Researcher: What surface does the binder cover, and what are the sequences?

Modeller: It covers a largely acidic face of a Knr4/Smi1-like domain-containing protein from Mycobacteriaceae, spanning helices, strand edges and loops.

Researcher: The target sequence is: MSERDREILAKHVEGTANTIRQYVDILEGESSPAGREAIYALAHDEGVDPDDFDYTESLQEWPLEIVDERGREFAVVLSTGGPHVEVVADGLSSPRLEGYWGGERVTRYGDYLSTFLDYFIER

The starting minibinder, 69 residues long, is: RRRRIFREGAELSENFFAAKLEIIEEAREKGAEAFSEEELDRILDRYAEFLSRREIRMLRRLYRQLTGR

How are edits to this binder judged?

Modeller: Each candidate is compared with the running best, initially the starting design. All structures and outcomes are computed, with the interface assessed in predicted complexes rather than measured.

Researcher: What does Arg4→Met/Leu66→His do?

Modeller: Predicted affinity falls sharply. Arg4, in the binder's opening loop, had formed a salt bridge with target Asp68, and Leu66, in its third helix, had rested against target His12. Losing the charge or the hydrophobic contact could matter, but no reliable pose emerges to distinguish them.

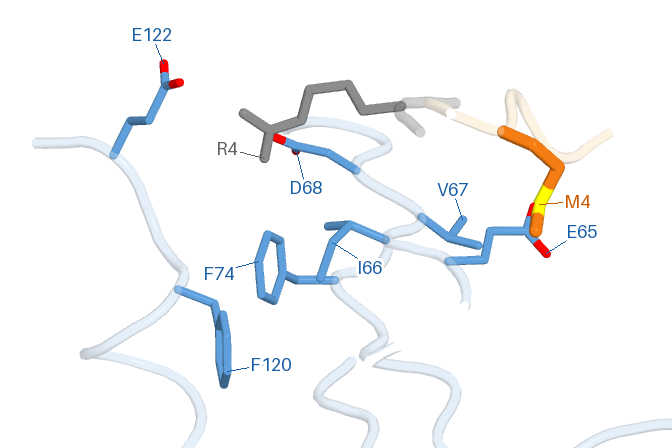
Arg4→Met overlaid on the earlier pose near target Ile66 and Asp68, with the old side chain gray, the new one orange and target residues blue. The close-ups each come from a single predicted structure, whose polar contacts are dashed; the discussion ignores those that don't recur across predictions.

Researcher: And Leu12→Ala/Leu62→Arg?

Modeller: The pair is predicted to be strongly deleterious. The binder's loop residue Leu12 had contacted target Leu64, and third-helix Leu62 had met target His12. Shrinking one and charging the other plausibly removes nonpolar packing, though the candidate's placement is uncertain.

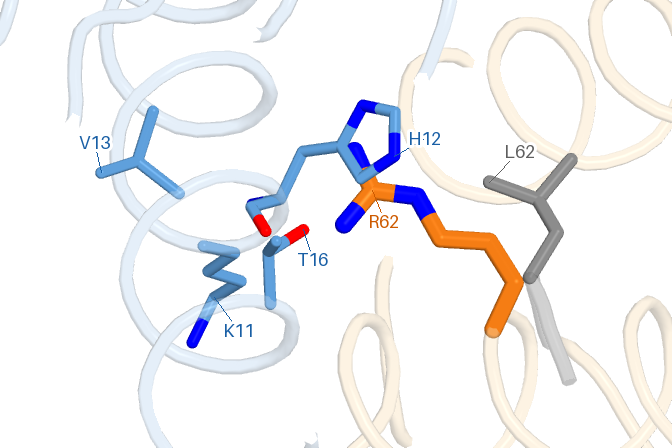
Leu62→Arg overlaid on the earlier pose near target Lys11, His12 and Thr16.

Researcher: How does Lys20→Met/Leu66→Arg fare?

Modeller: Predicted affinity falls steeply, with no dependable pose. Lys20, in the binder's first helix, had donated hydrogen bonds to target Ser79 and the Thr80 backbone, which methionine's side chain cannot do. Arginine also brings charge to the leucine's site beside target His12, so either edit could be responsible.

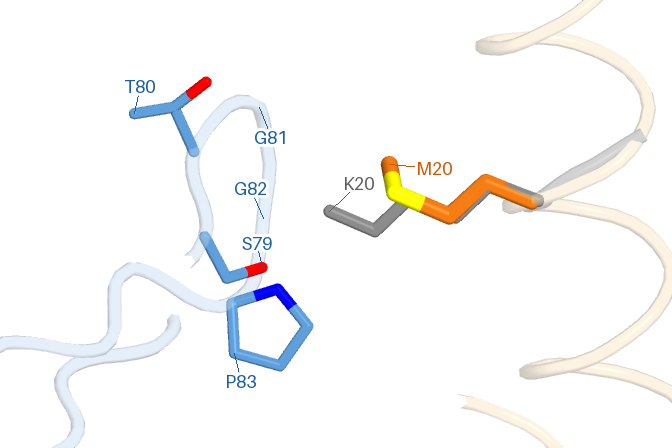
Lys20→Met overlaid on the earlier pose near target Ser79 and Thr80.

Researcher: What about Phe6→Trp/Leu66→Arg?

Modeller: This is predicted to be highly deleterious, and the binding mode is unresolved. Phe6, in the binder's opening loop, had no consistent target contact. Every polar replacement of binder Leu66 so far accompanies a large loss, suggesting a hydrophobic preference, although none comes alone.

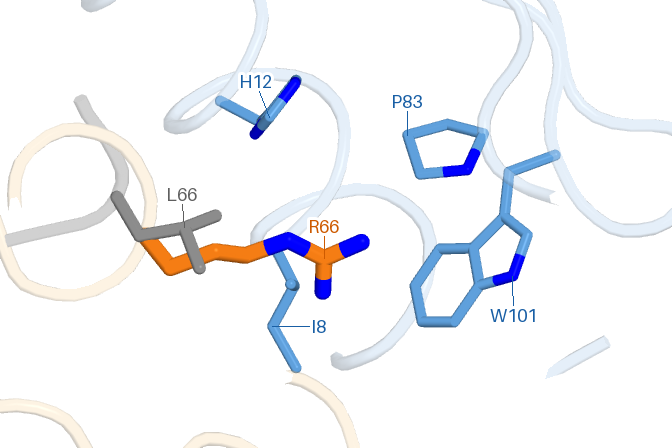
Leu66→Arg near target Ile8, His12 and Trp101.

Researcher: What comes of Arg3→Tyr/Arg69→Ala?

Modeller: Predicted affinity holds about level, so the starting design remains the running best. Binder position 3 trades a salt bridge with target Glu65 for ring packing against Glu65 and Val67, perhaps an even exchange. The binder's terminal Arg69 had only grazed target His44, leaving little for alanine to lose.

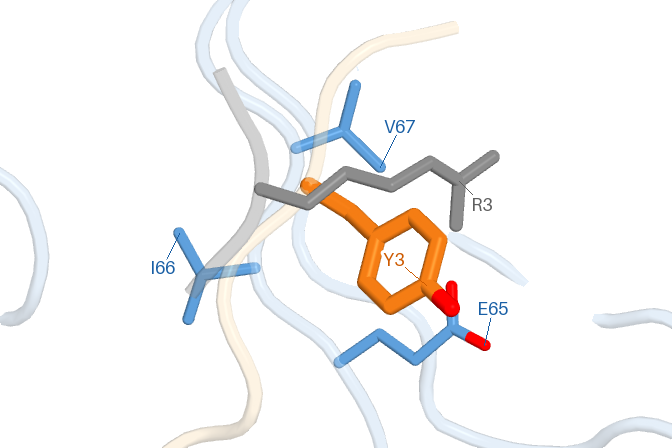
Arg3→Tyr beside target Glu65 and Val67.

Researcher: And Ile5→Pro?

Modeller: Predicted affinity rises, and this becomes the running best. Isoleucine had no lasting contact, and proline only brushes target Leu64 and Glu65, but the surrounding binder loop shifts. Its Arg1 leaves target Glu69 and gains a salt bridge with Glu86, its Arg2 moves a backbone hydrogen bond from target Asp68 to Glu69, and its Arg4 packs against target Ile66. Proline restricts the backbone, so it may favor a loop shape that suits this strand.

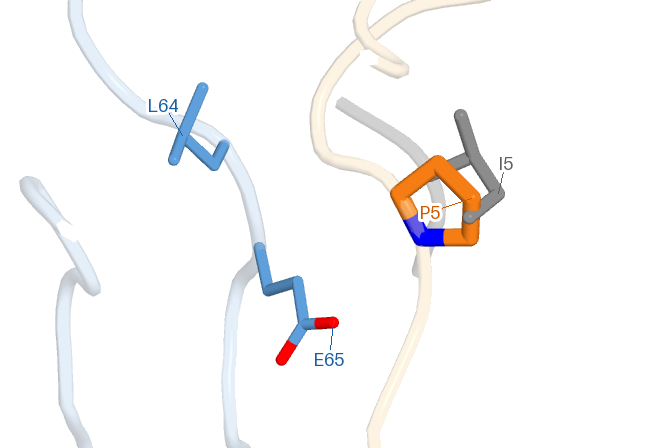
Ile5→Pro beside target Leu64 and Glu65.

Researcher: What does Lys20→Gln do?

Modeller: It is predicted to be neutral and is not kept. Lysine had hydrogen-bonded to target Ser79 and the backbone of Thr80, Gly82 and Pro83, whereas glutamine keeps only the Thr80 bond. Binder Phe17 gains packing against target Thr80 and Gly81, which may compensate.

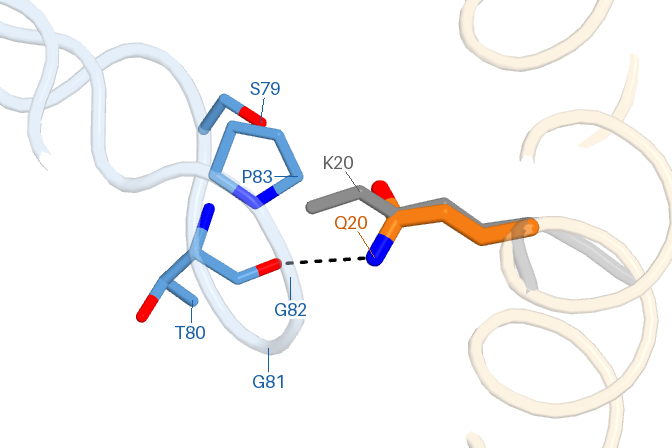
Lys20→Gln beside the target's Ser79 to Pro83 segment.

Researcher: How about Arg2→Ser/Arg57→Ala?

Modeller: There is a large fall in predicted affinity. Arg57, in the binder's third helix, had lain against target Glu46 and Val48 and formed a salt bridge with Glu46; alanine keeps none of this. In the opening loop, Ser2 loses the backbone hydrogen bond to target Glu69. Both edits remove positive charge facing an acidic surface, and both may contribute.

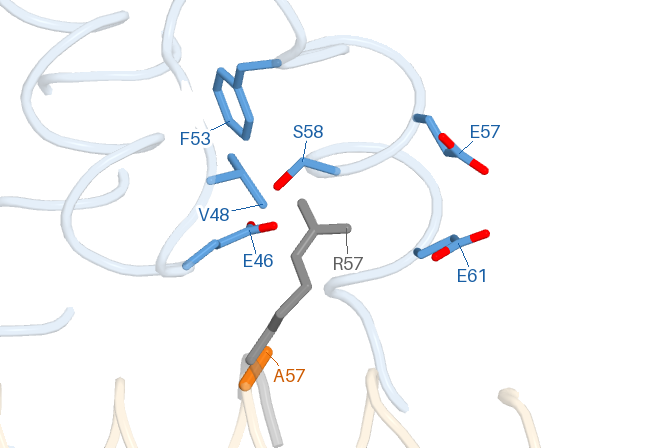
Arg57→Ala near target Glu46 and Val48.

Researcher: And Arg57→Leu/Arg60→Phe?

Modeller: Predicted affinity falls a long way. Binder Leu57 still touches target Glu46 but cannot form the salt bridge, while Phe60, a helical turn away, loses arginine's contact with that glutamate. Hydrophobic bulk seems a poor substitute for charge here, though the opening loop also loses polar contacts.

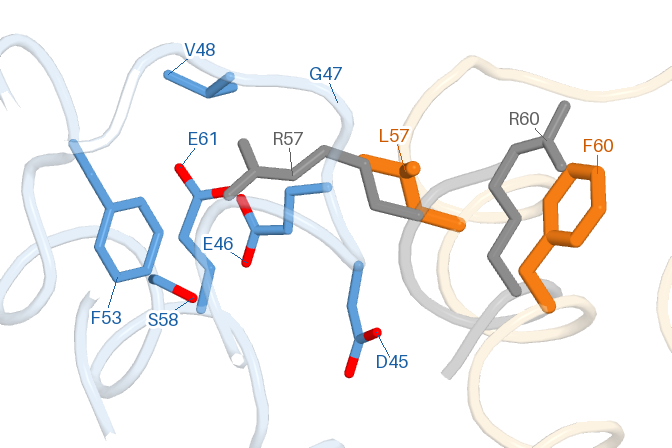
Arg57→Leu/Arg60→Phe near target Asp45, Glu46 and Val48.

Researcher: What happens with Lys20→Gln/Arg64→Ser?

Modeller: The pair is predicted to be beneficial and joins Pro5 in the running best. Binder Gln20 again keeps just the bond to target Thr80. In the third helix, Arg64 had lain against target His44 and Asp45, and serine retains only the Asp45 contact. Since Gln20 alone is neutral, the gain probably involves Ser64, by itself or in combination. A smaller side chain may fit more easily, but the contacts offer no clear explanation.

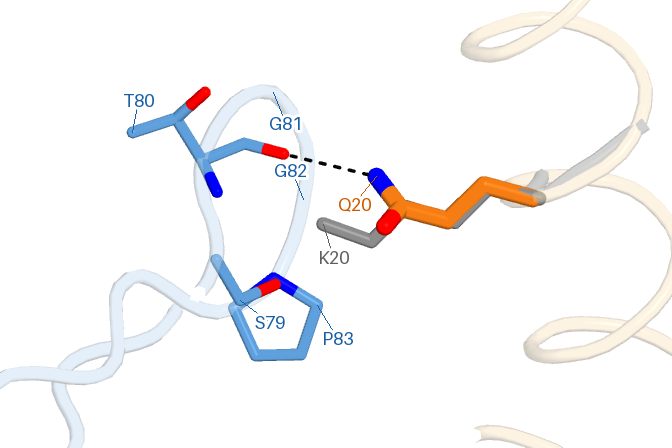
Lys20→Gln near target Thr80, Gly81 and Pro83.

Researcher: What about Arg4→Tyr/Arg61→Tyr?

Modeller: Predicted affinity falls heavily, and no trustworthy pose remains. Binder Arg4 had made a backbone hydrogen bond with target Ile66. Arg61, in the binder's third helix, had hydrogen-bonded to target Tyr23 and Ser58, paired with Glu46 and packed against Trp62. Tyrosine is unlikely to reproduce that network, but this pair cannot separate the effects.

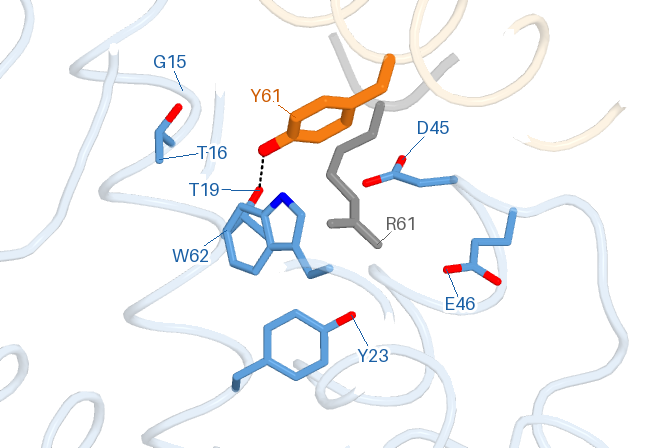
Arg61→Tyr overlaid on the earlier pose near target Tyr23, Glu46 and Trp62.

Researcher: And Arg61→Tyr alone?

Modeller: By itself it is predicted to be strongly deleterious. Tyrosine hydrogen-bonds to target Tyr23 and Glu46 and packs against Asp45 and Trp62, yet the salt bridge and the Ser58 bond are gone. The site appears to need arginine's charged, branching tip, which can serve several acceptors at once.

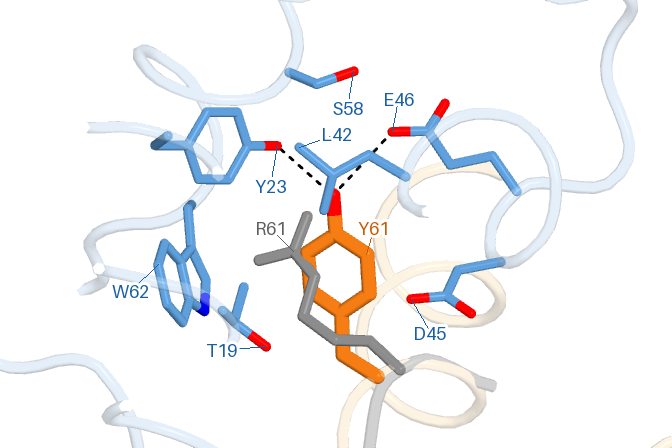
Arg61→Tyr among target Tyr23, Glu46, Ser58 and Trp62.

Researcher: How does Leu66→Met fare?

Modeller: Predicted affinity is essentially unchanged, and the leucine stays. Methionine rests against target His12 as leucine does, consistent with a site that accepts nonpolar side chains of similar size.

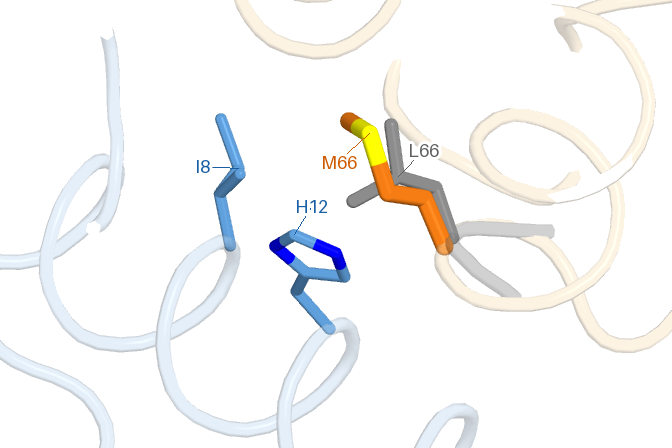
Leu66→Met beside target Ile8 and His12.

Researcher: What does Arg4→Trp/Gly31→Trp do?

Modeller: Predicted affinity falls. Binder Trp4 packs against target Ile66 and Phe120 and bonds to the Gln60 backbone, but the backbone pairing with Ile66 disappears and neighboring binder residues lose contacts. In the loop after the first helix, Gly31 had skimmed target Arg4, while Trp31 lies against target Glu7. The added packing may not repay the disturbance to the opening loop.

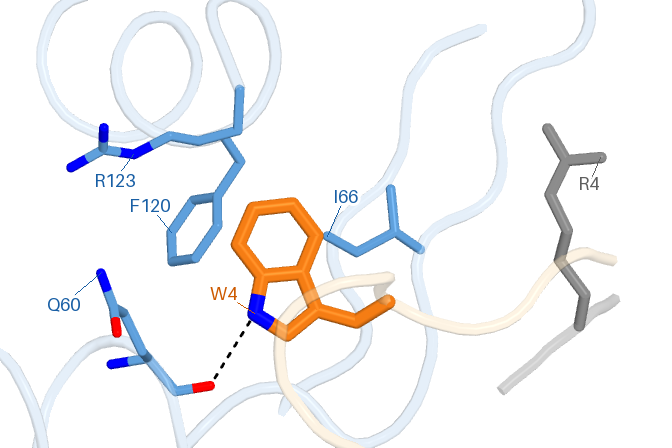
Arg4→Trp near target Gln60, Ile66 and Phe120, with the old binder overlaid on the new pose.

Researcher: And Arg4→Pro/Arg61→Ala?

Modeller: This is predicted to be severely deleterious, leaving no credible pose. Alanine cannot support binder Arg61's network around target Glu46. Proline lacks a backbone amide hydrogen, which could also disrupt binder position 4's pairing with target Ile66.

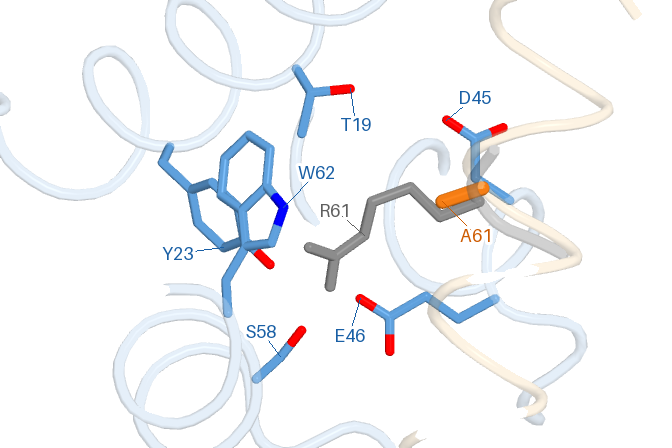
Arg61→Ala overlaid on the earlier pose near target Tyr23, Glu46 and Trp62.

Researcher: What comes of Ala32→Leu/Glu37→Arg?

Modeller: Predicted affinity rises, and both edits enter the running best. Binder Ala32, in the loop after the first helix, had touched target Lys11; leucine reaches Glu7 too, and binder Ala27 gains contact with target Ile8. In the second helix, Glu37 had no persistent contact and Arg37 just grazes target His44. Broader packing and a charge better suited to an acidic target could each help.

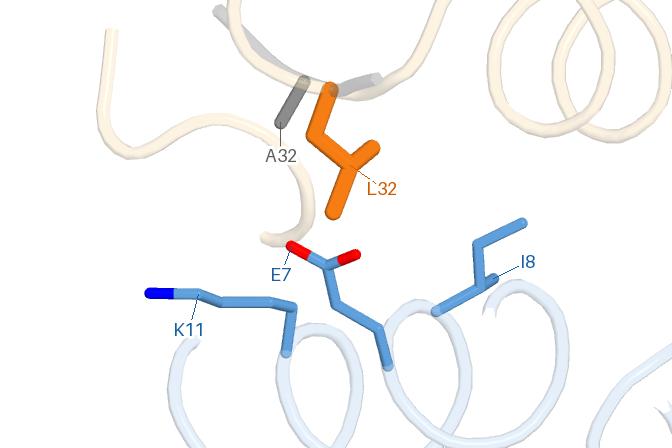
Ala32→Leu beside target Glu7, Ile8 and Lys11.

Researcher: How about Leu62→Ile?

Modeller: It is predicted to be neutral and is not carried forward. Isoleucine makes only glancing contact with target His12, where leucine packs against it. Keeping the position nonpolar may matter more than the exact fit.

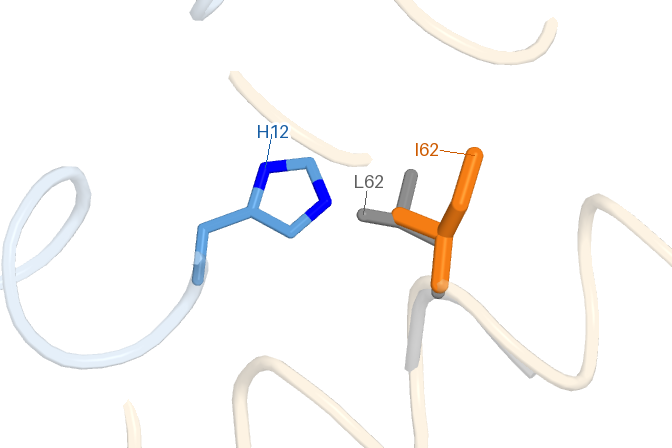
Leu62→Ile beside target His12.

Researcher: And Gln20→Lys/Leu32→Asn?

Modeller: Here predicted affinity falls. Binder Lys20 recovers its hydrogen bonds along target Ser79 to Pro83, but Asn32 loses target Glu7 and scarcely reaches Lys11. Lysine and glutamine were comparable earlier, so the lost leucine packing is the likelier cause.

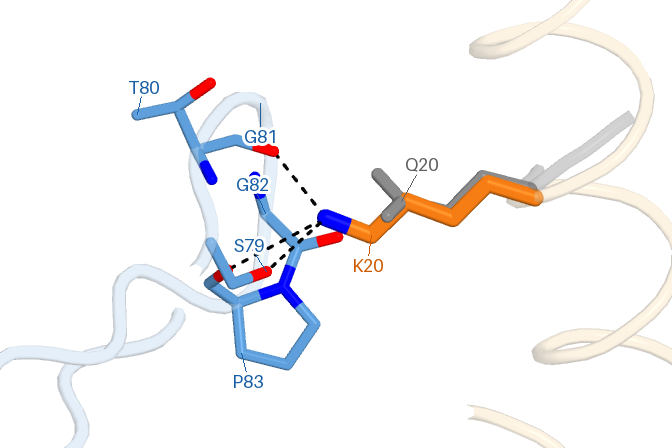
Gln20→Lys beside target Ser79, Thr80, Gly82 and Pro83.

Researcher: What does Phe17→Tyr/Gln65→Pro do?

Modeller: The pair is predicted to be deleterious. Tyr17, in the binder's first helix, preserves the packing against target Thr80 and Gly81. Third-helix Gln65 had hydrogen-bonded to target His12 and Thr19 and packed against His12, Gly15 and Thr16, whereas proline retains only Gly15. Proline also tends to distort helices, making it the stronger suspect.

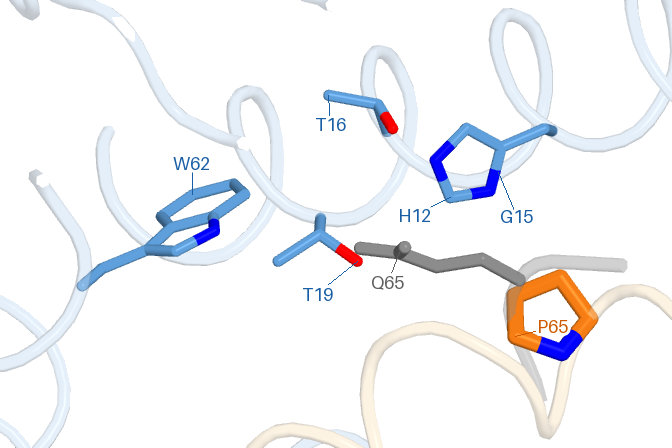
Gln65→Pro near target His12, Gly15, Thr16 and Thr19.

Researcher: Which design is best overall?

Modeller: The one carrying Ile5→Pro/Lys20→Gln/Ala32→Leu/Glu37→Arg/Arg64→Ser. Its predicted affinity is far above the starting design's, and its interface is confidently modelled.

Its sequence is: RRRRPFREGAELSENFFAAQLEIIEEAREKGLEAFSREELDRILDRYAEFLSRREIRMLRRLYSQLTGR

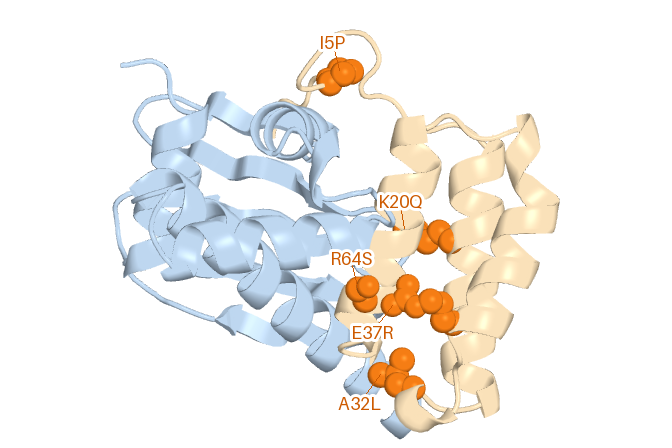
The final complex, with the target pale blue, the binder pale orange and side chains that differ from the start as orange spheres.

Researcher: What does this target want from a binder?

Modeller: The predictions favor positive charge around target Glu46, most clearly from binder Arg61, with Arg57 and Arg60 probably supporting it. They favor an arginine-rich opening loop, shaped by Pro5, whose backbone pairs with the target strand at Leu64 and Ile66.

Near target His12, the preference appears to be nonpolar residues at binder positions 62 and 66, with a hydrogen-bonding glutamine at 65. Leucine at binder 32 seems to suit the carbon stems of target Glu7 and Lys11, and a small serine at binder 64 sits well beside target Asp45. Binder position 20 accepts lysine or glutamine, both able to donate a hydrogen bond to the target's Thr80 backbone.

The predictions argue against removing the arginines facing target Glu46. More tentatively, since the evidence comes from paired edits, they disfavor replacing binder Arg4, making binder positions 32, 62 or 66 polar, or putting proline in the third helix.